Q: The target is a type II toxin-antitoxin system RelE/ParE family toxin from Cytophagales, or possibly one domain of it: MDYEIVIKPDAEIDIRDAVKWYEDKKEGLGLRFIKELDQKLIKIRNQPLLYQKRYKLVRMAILSVFKEAIHFTVEENRVYVHAVLATARDPKIWNKLS

The starting binder is a nanobody: QVQLQESGGGLEQPGGSLRLSCATSGVTGEILAMGWYRQAPGKQRELVATFLGTWIKIYADFVEGRFTISRDNAKNTVYLQMNGLRPEDTAVYYCHAEYGDESDDGSEEYWGQGTQVTVSS

Where do they meet?

A: Every structure and binding outcome here is predicted by a model, not measured. Numbering runs sequentially along each chain, without an antibody scheme.

The site is mostly helical. In the binder's CDR2 loop, Trp55 lies against target Ile5, Ile7, Asp38, Leu41 and Ile42, while Leu52 and Ile56 cover target Ile15, Val19 and Ile34. CDR1 and CDR3 meet a more polar stretch, including target Arg32, Lys35 and Gln39.

Q: Is Gly53→Leu in the binder something I'd regret ordering?

A: Probably; predicted binding gets far worse. This CDR2 glycine only grazes target Ile34 and Asp38, and with leucine the binder cannot be placed reliably. There is likely no room for a bulky side chain so near the helix. The starting design remains the parent sequence.

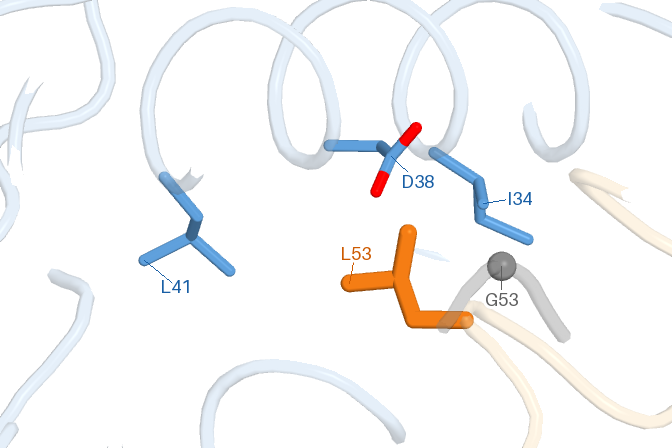
Gly53→Leu near target Ile34, Asp38 and Leu41, with the old residue gray, the new one orange and the target's residues blue. Dashes in these pictures mark polar contacts in a single prediction; the text goes by what most predictions agree on, which may be fewer bonds.

Q: Does the Thr54→His + Glu98→Phe mutant hold on more tightly?

A: Seemingly not; its modelled grip stays similar. In CDR2, His54 keeps threonine's hydrogen bonds to target Asp38 and adds packing there. In CDR3, Phe98 rests on target Leu31, as glutamate does. Both largely repeat existing contacts, and neither is kept.

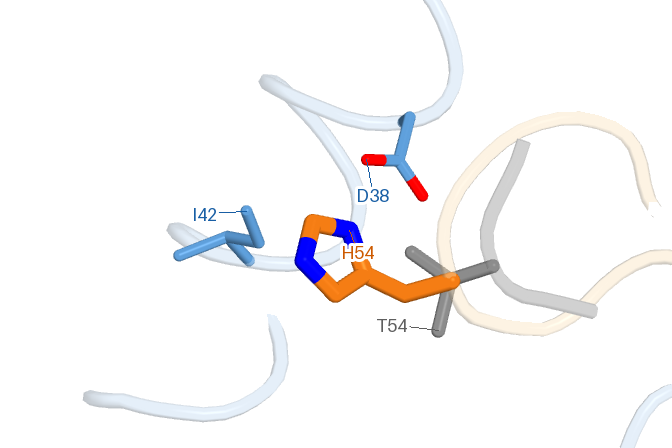
Thr54→His beside target Asp38 and Ile42.

Q: Is binding lost with Glu30→Gln + Gly100→Asp?

A: No, a gain is predicted. In CDR1, Gln30 removes a negative charge near target Asp38, keeps the hydrogen bond to target Gln39, and meets target Lys35 through packing and a hydrogen bond to its backbone. In CDR3, Asp100 forms a salt bridge with that lysine, where glycine has no stable contact. Better charge matching plausibly helps, though the credit cannot be divided. Both edits enter the parent sequence.

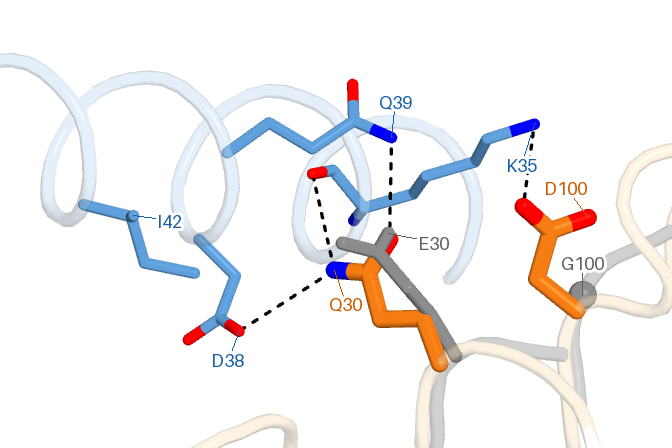
Glu30→Gln + Gly100→Asp with target Lys35, Asp38 and Gln39.

Q: Would I regret ordering Leu32→Ile + Thr54→Asn?

A: Probably; computed binding is far weaker, so both are dropped. In CDR1, Ile32 loses leucine's contact with target Lys35. Binder Gln30 also loses its bond to that lysine's backbone, and Glu98 its packing against target Leu31. Asn54 retains the bonds to target Asp38, so isoleucine's different branching is the likelier cause, though it is not tested alone.

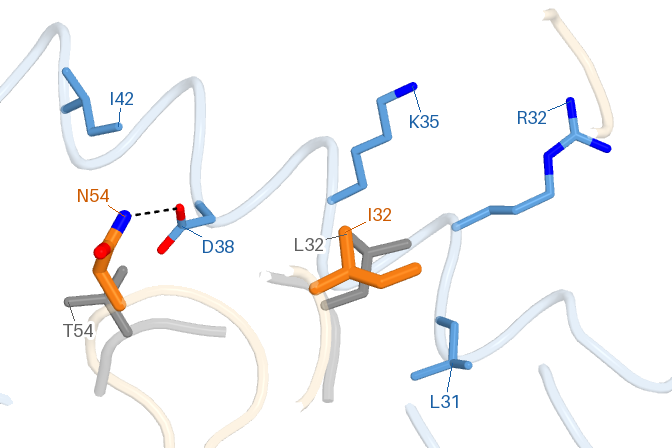
Leu32→Ile + Thr54→Asn with target Leu31, Lys35 and Asp38.

Q: Does Leu52→Ala tighten the hold?

A: Seemingly not; the predicted grip loosens. Leucine spans target Val19 and Ile34, whereas alanine reaches only Ile34, probably leaving that hydrophobic patch less covered. Binder Ile58 also leaves target Arg16, and Gln30 loses its bond to the target backbone. Leucine stays.

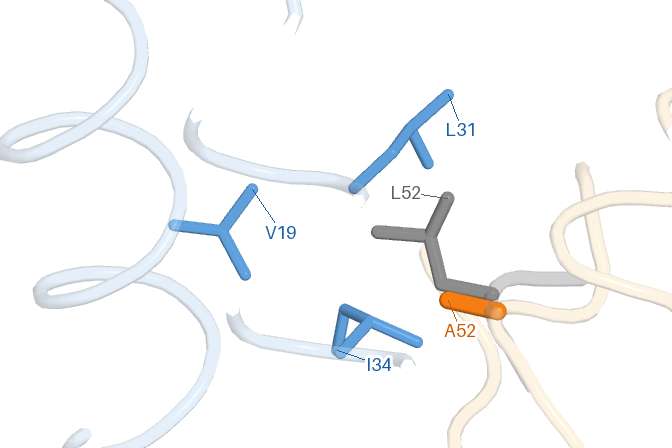
Leu52→Ala with target Val19, Leu31 and Ile34.

Q: Is binding lost with Thr54→Leu?

A: No, it is predicted to improve, and the edit is kept. Leucine gives up threonine's side-chain hydrogen bond to target Asp38 but retains the backbone one, and lies against target Asp38 and Ile42. Binder Leu32 and Ile56 gain contacts with target Leu31 and Glu12, respectively. The added packing apparently outweighs the lost bond.

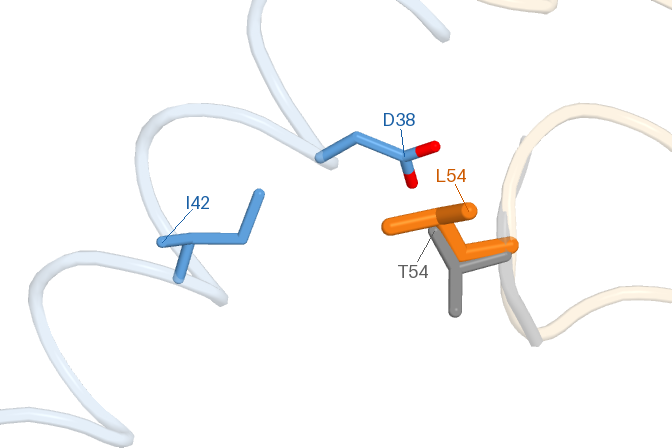
Thr54→Leu beside target Asp38 and Ile42.

Q: Is Ala33→Leu an order I'd regret?

A: No, it improves modelled binding and joins the parent sequence. This CDR1 alanine makes no lasting contact, while leucine reaches target Leu31, from which binder Glu98 draws back. A hydrocarbon side chain probably suits that nonpolar spot better than a charged one.

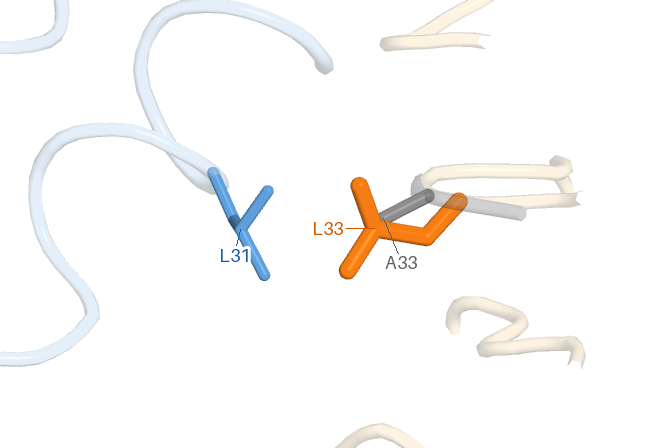
Ala33→Leu beside target Leu31.

Q: Does the Ile56→Val + Lys57→Pro + Glu98→Val mutant hold on more tightly?

A: In the prediction, yes, and all three carry forward. Val56 keeps target Glu12 and Ile15 but gives up Ile7. Pro57 preserves the backbone hydrogen bond to target Arg16, and position 98 still only brushes target Leu31. Binder Leu52 gains packing with target Arg16, and Asp105 with target Arg32. Proline may stiffen CDR2, but no edit can be singled out.

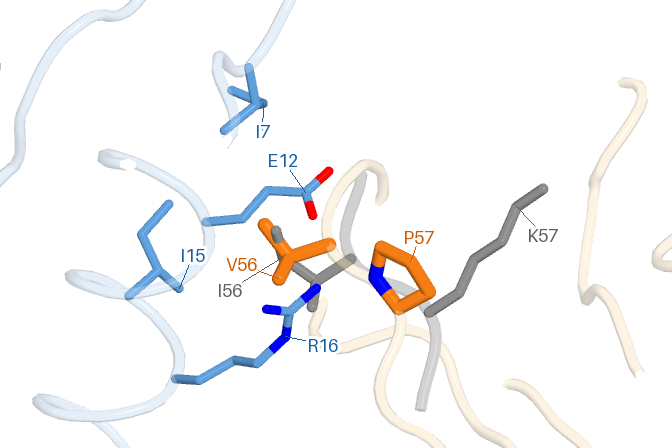
Ile56→Val + Lys57→Pro with target Ile7, Glu12, Ile15 and Arg16.

Q: Is binding lost with Met34→Leu + Asp101→Asn?

A: No, it is predicted to be preserved. Neither position, in CDR1 and CDR3 respectively, holds a stable contact in the parent sequence or the mutant. Neither edit is adopted.

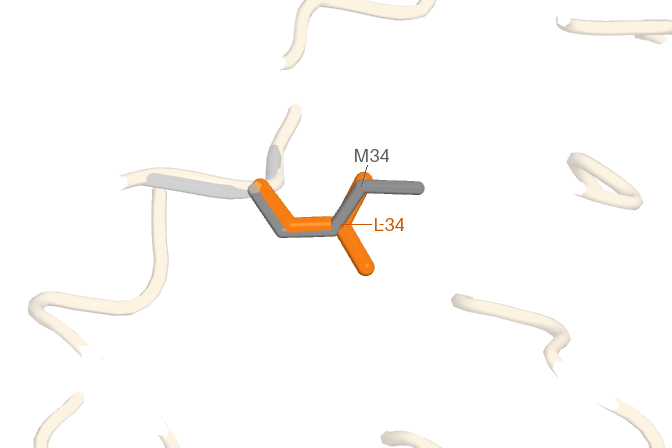
Met34→Leu, with no target residue close enough to draw.

Q: Would I regret Asp105→Gly?

A: Not really; expected binding is about the same. This CDR3 aspartate leans on target Arg32 and glycine hardly reaches it, so the contact seems dispensable. The parent sequence stands.

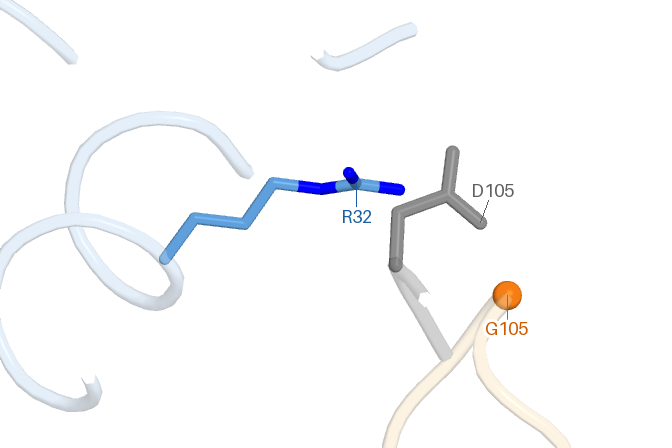
Asp105→Gly beside target Arg32.

Q: Does Gln30→Asp + Pro57→Tyr give a firmer grip?

A: Seemingly not; the modelled grip loosens, and both are discarded. The shorter, acidic Asp30 loses glutamine's contacts with target Lys35 and Gln39, while Tyr57 keeps the backbone bond to target Arg16. Binder Trp55 gains target Ile42, but Leu52 loses target Arg16 and Val56 loses target Glu12. Either edit could contribute.

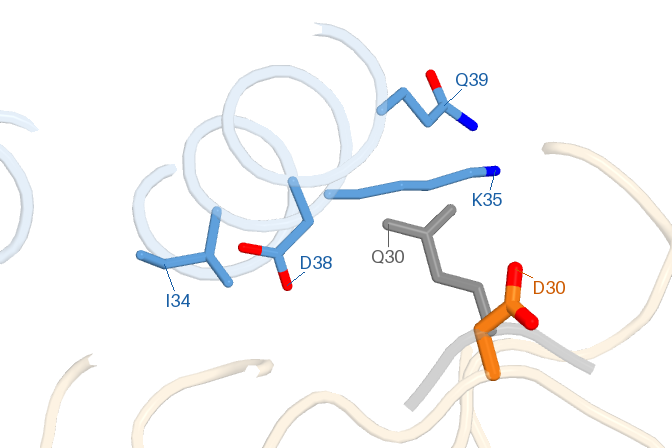
Gln30→Asp with target Lys35, Asp38 and Gln39.

Q: Is binding lost with Asp104→Thr?

A: No, computed binding holds level, and the parent sequence stays. This CDR3 position loses only a glancing touch on target Lys35. Elsewhere, binder Val56 picks up target Ile7 while Asp105 leaves target Arg32.

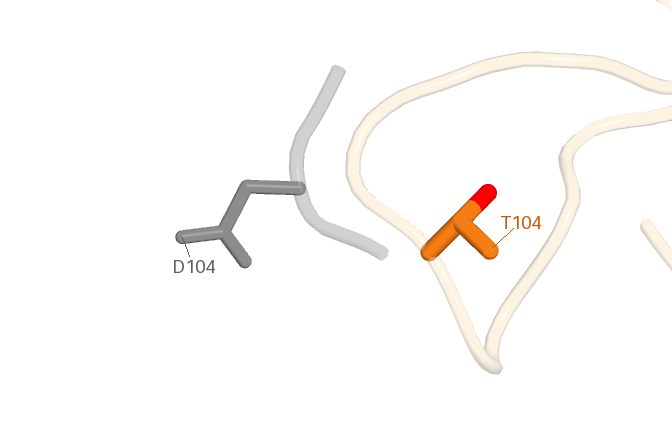
Asp104→Thr, with the old binder laid onto the new pose and no target residue near enough to draw.

Q: Would I regret ordering Tyr99→Leu + Ser103→Glu + Asp105→Gly?

A: Not really; predicted binding hardly changes. Position 99 has no stable contact either way. The other two CDR3 edits give up a faint touch on target Lys35 and packing against target Arg32, apparently at little cost. None is kept.

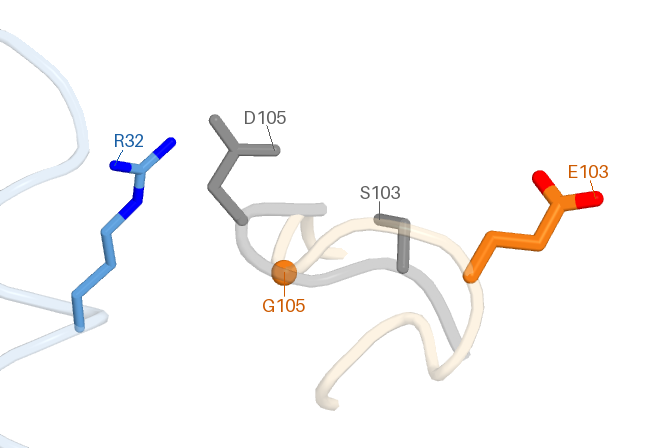
Ser103→Glu + Asp105→Gly with target Arg32.

Q: Does the Gly53→Tyr + Val56→Thr + Pro57→Gln mutant hold on more tightly?

A: Seemingly not; its predicted grip is far weaker, and it is set aside. No reliable pose emerges, so the new CDR2 contacts cannot be read. Crowding at position 53 would fit the Gly53→Leu result, although the other edits may add to the damage.

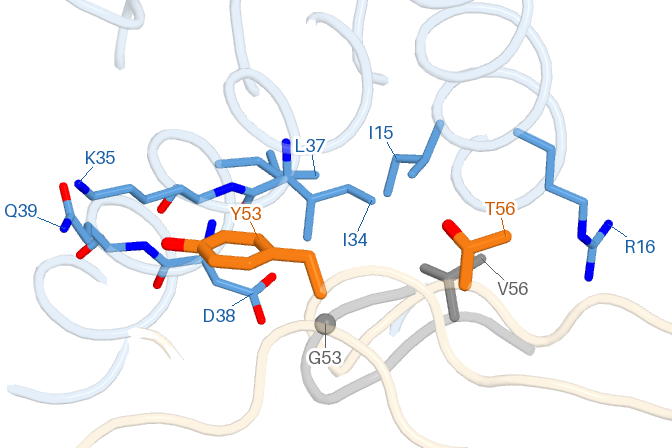
Gly53→Tyr + Val56→Thr laid onto the earlier design's pose, with target Ile15, Arg16, Ile34 and Asp38 among the residues drawn.

Q: Is binding lost with Ser103→Glu alone?

A: No, it is preserved in the model. Serine's light touch on target Lys35 disappears, as does binder Asp105's packing against target Arg32, again suggesting that neither matters much. Serine stays.

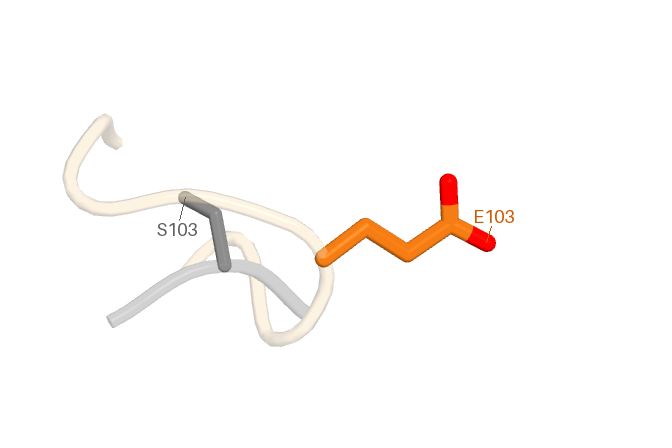
Ser103→Glu, with no target residue close enough to draw.

Q: Would I regret Asp101→Asn by itself?

A: Not really; predicted binding is essentially unchanged. Neither side chain engages the target consistently, so the charge here seems unimportant. The edit is not carried forward.

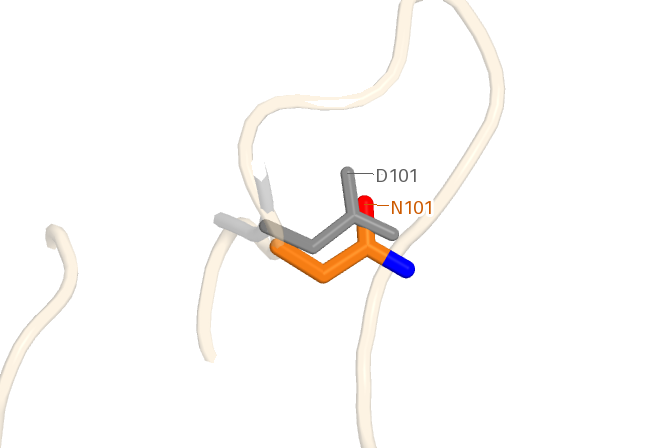
Asp101→Asn, with no target residue close enough to draw.

Q: Which design comes out best?

A: The one carrying Glu30→Gln + Ala33→Leu + Thr54→Leu + Ile56→Val + Lys57→Pro + Glu98→Val + Gly100→Asp. Its interface is confidently modelled, and its predicted binding is far better than the start's: QVQLQESGGGLEQPGGSLRLSCATSGVTGQILLMGWYRQAPGKQRELVATFLGLWVPIYADFVEGRFTISRDNAKNTVYLQMNGLRPEDTAVYYCHAVYDDESDDGSEEYWGQGTQVTVSS

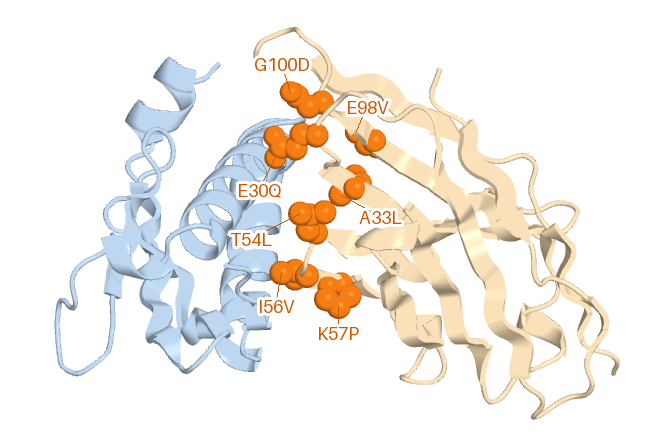
The whole final complex, with the target pale blue, the binder pale orange and side chains that differ from the start as orange spheres.

Q: What does this target want from a binder?

A: The predictions favor a hydrophobic CDR2: Leu52 over target Val19 and Ile34, Leu54 against target Ile42, and Val56 on target Ile15. Trp55, never varied, covers target Ile5, Ile7 and Leu41. Binder positions 54 and 57 supply backbone hydrogen bonds to target Asp38 and Arg16.

Alongside, they favor leucines at binder positions 32 and 33 around target Leu31, and neutral Gln30 together with acidic Asp100 around target Lys35. They disfavor bulk at binder Gly53 and shortening Leu52, and, less certainly, isoleucine at 32 or an acid at 30. The edits tried at binder positions 101 and 103 to 105 make little predicted difference.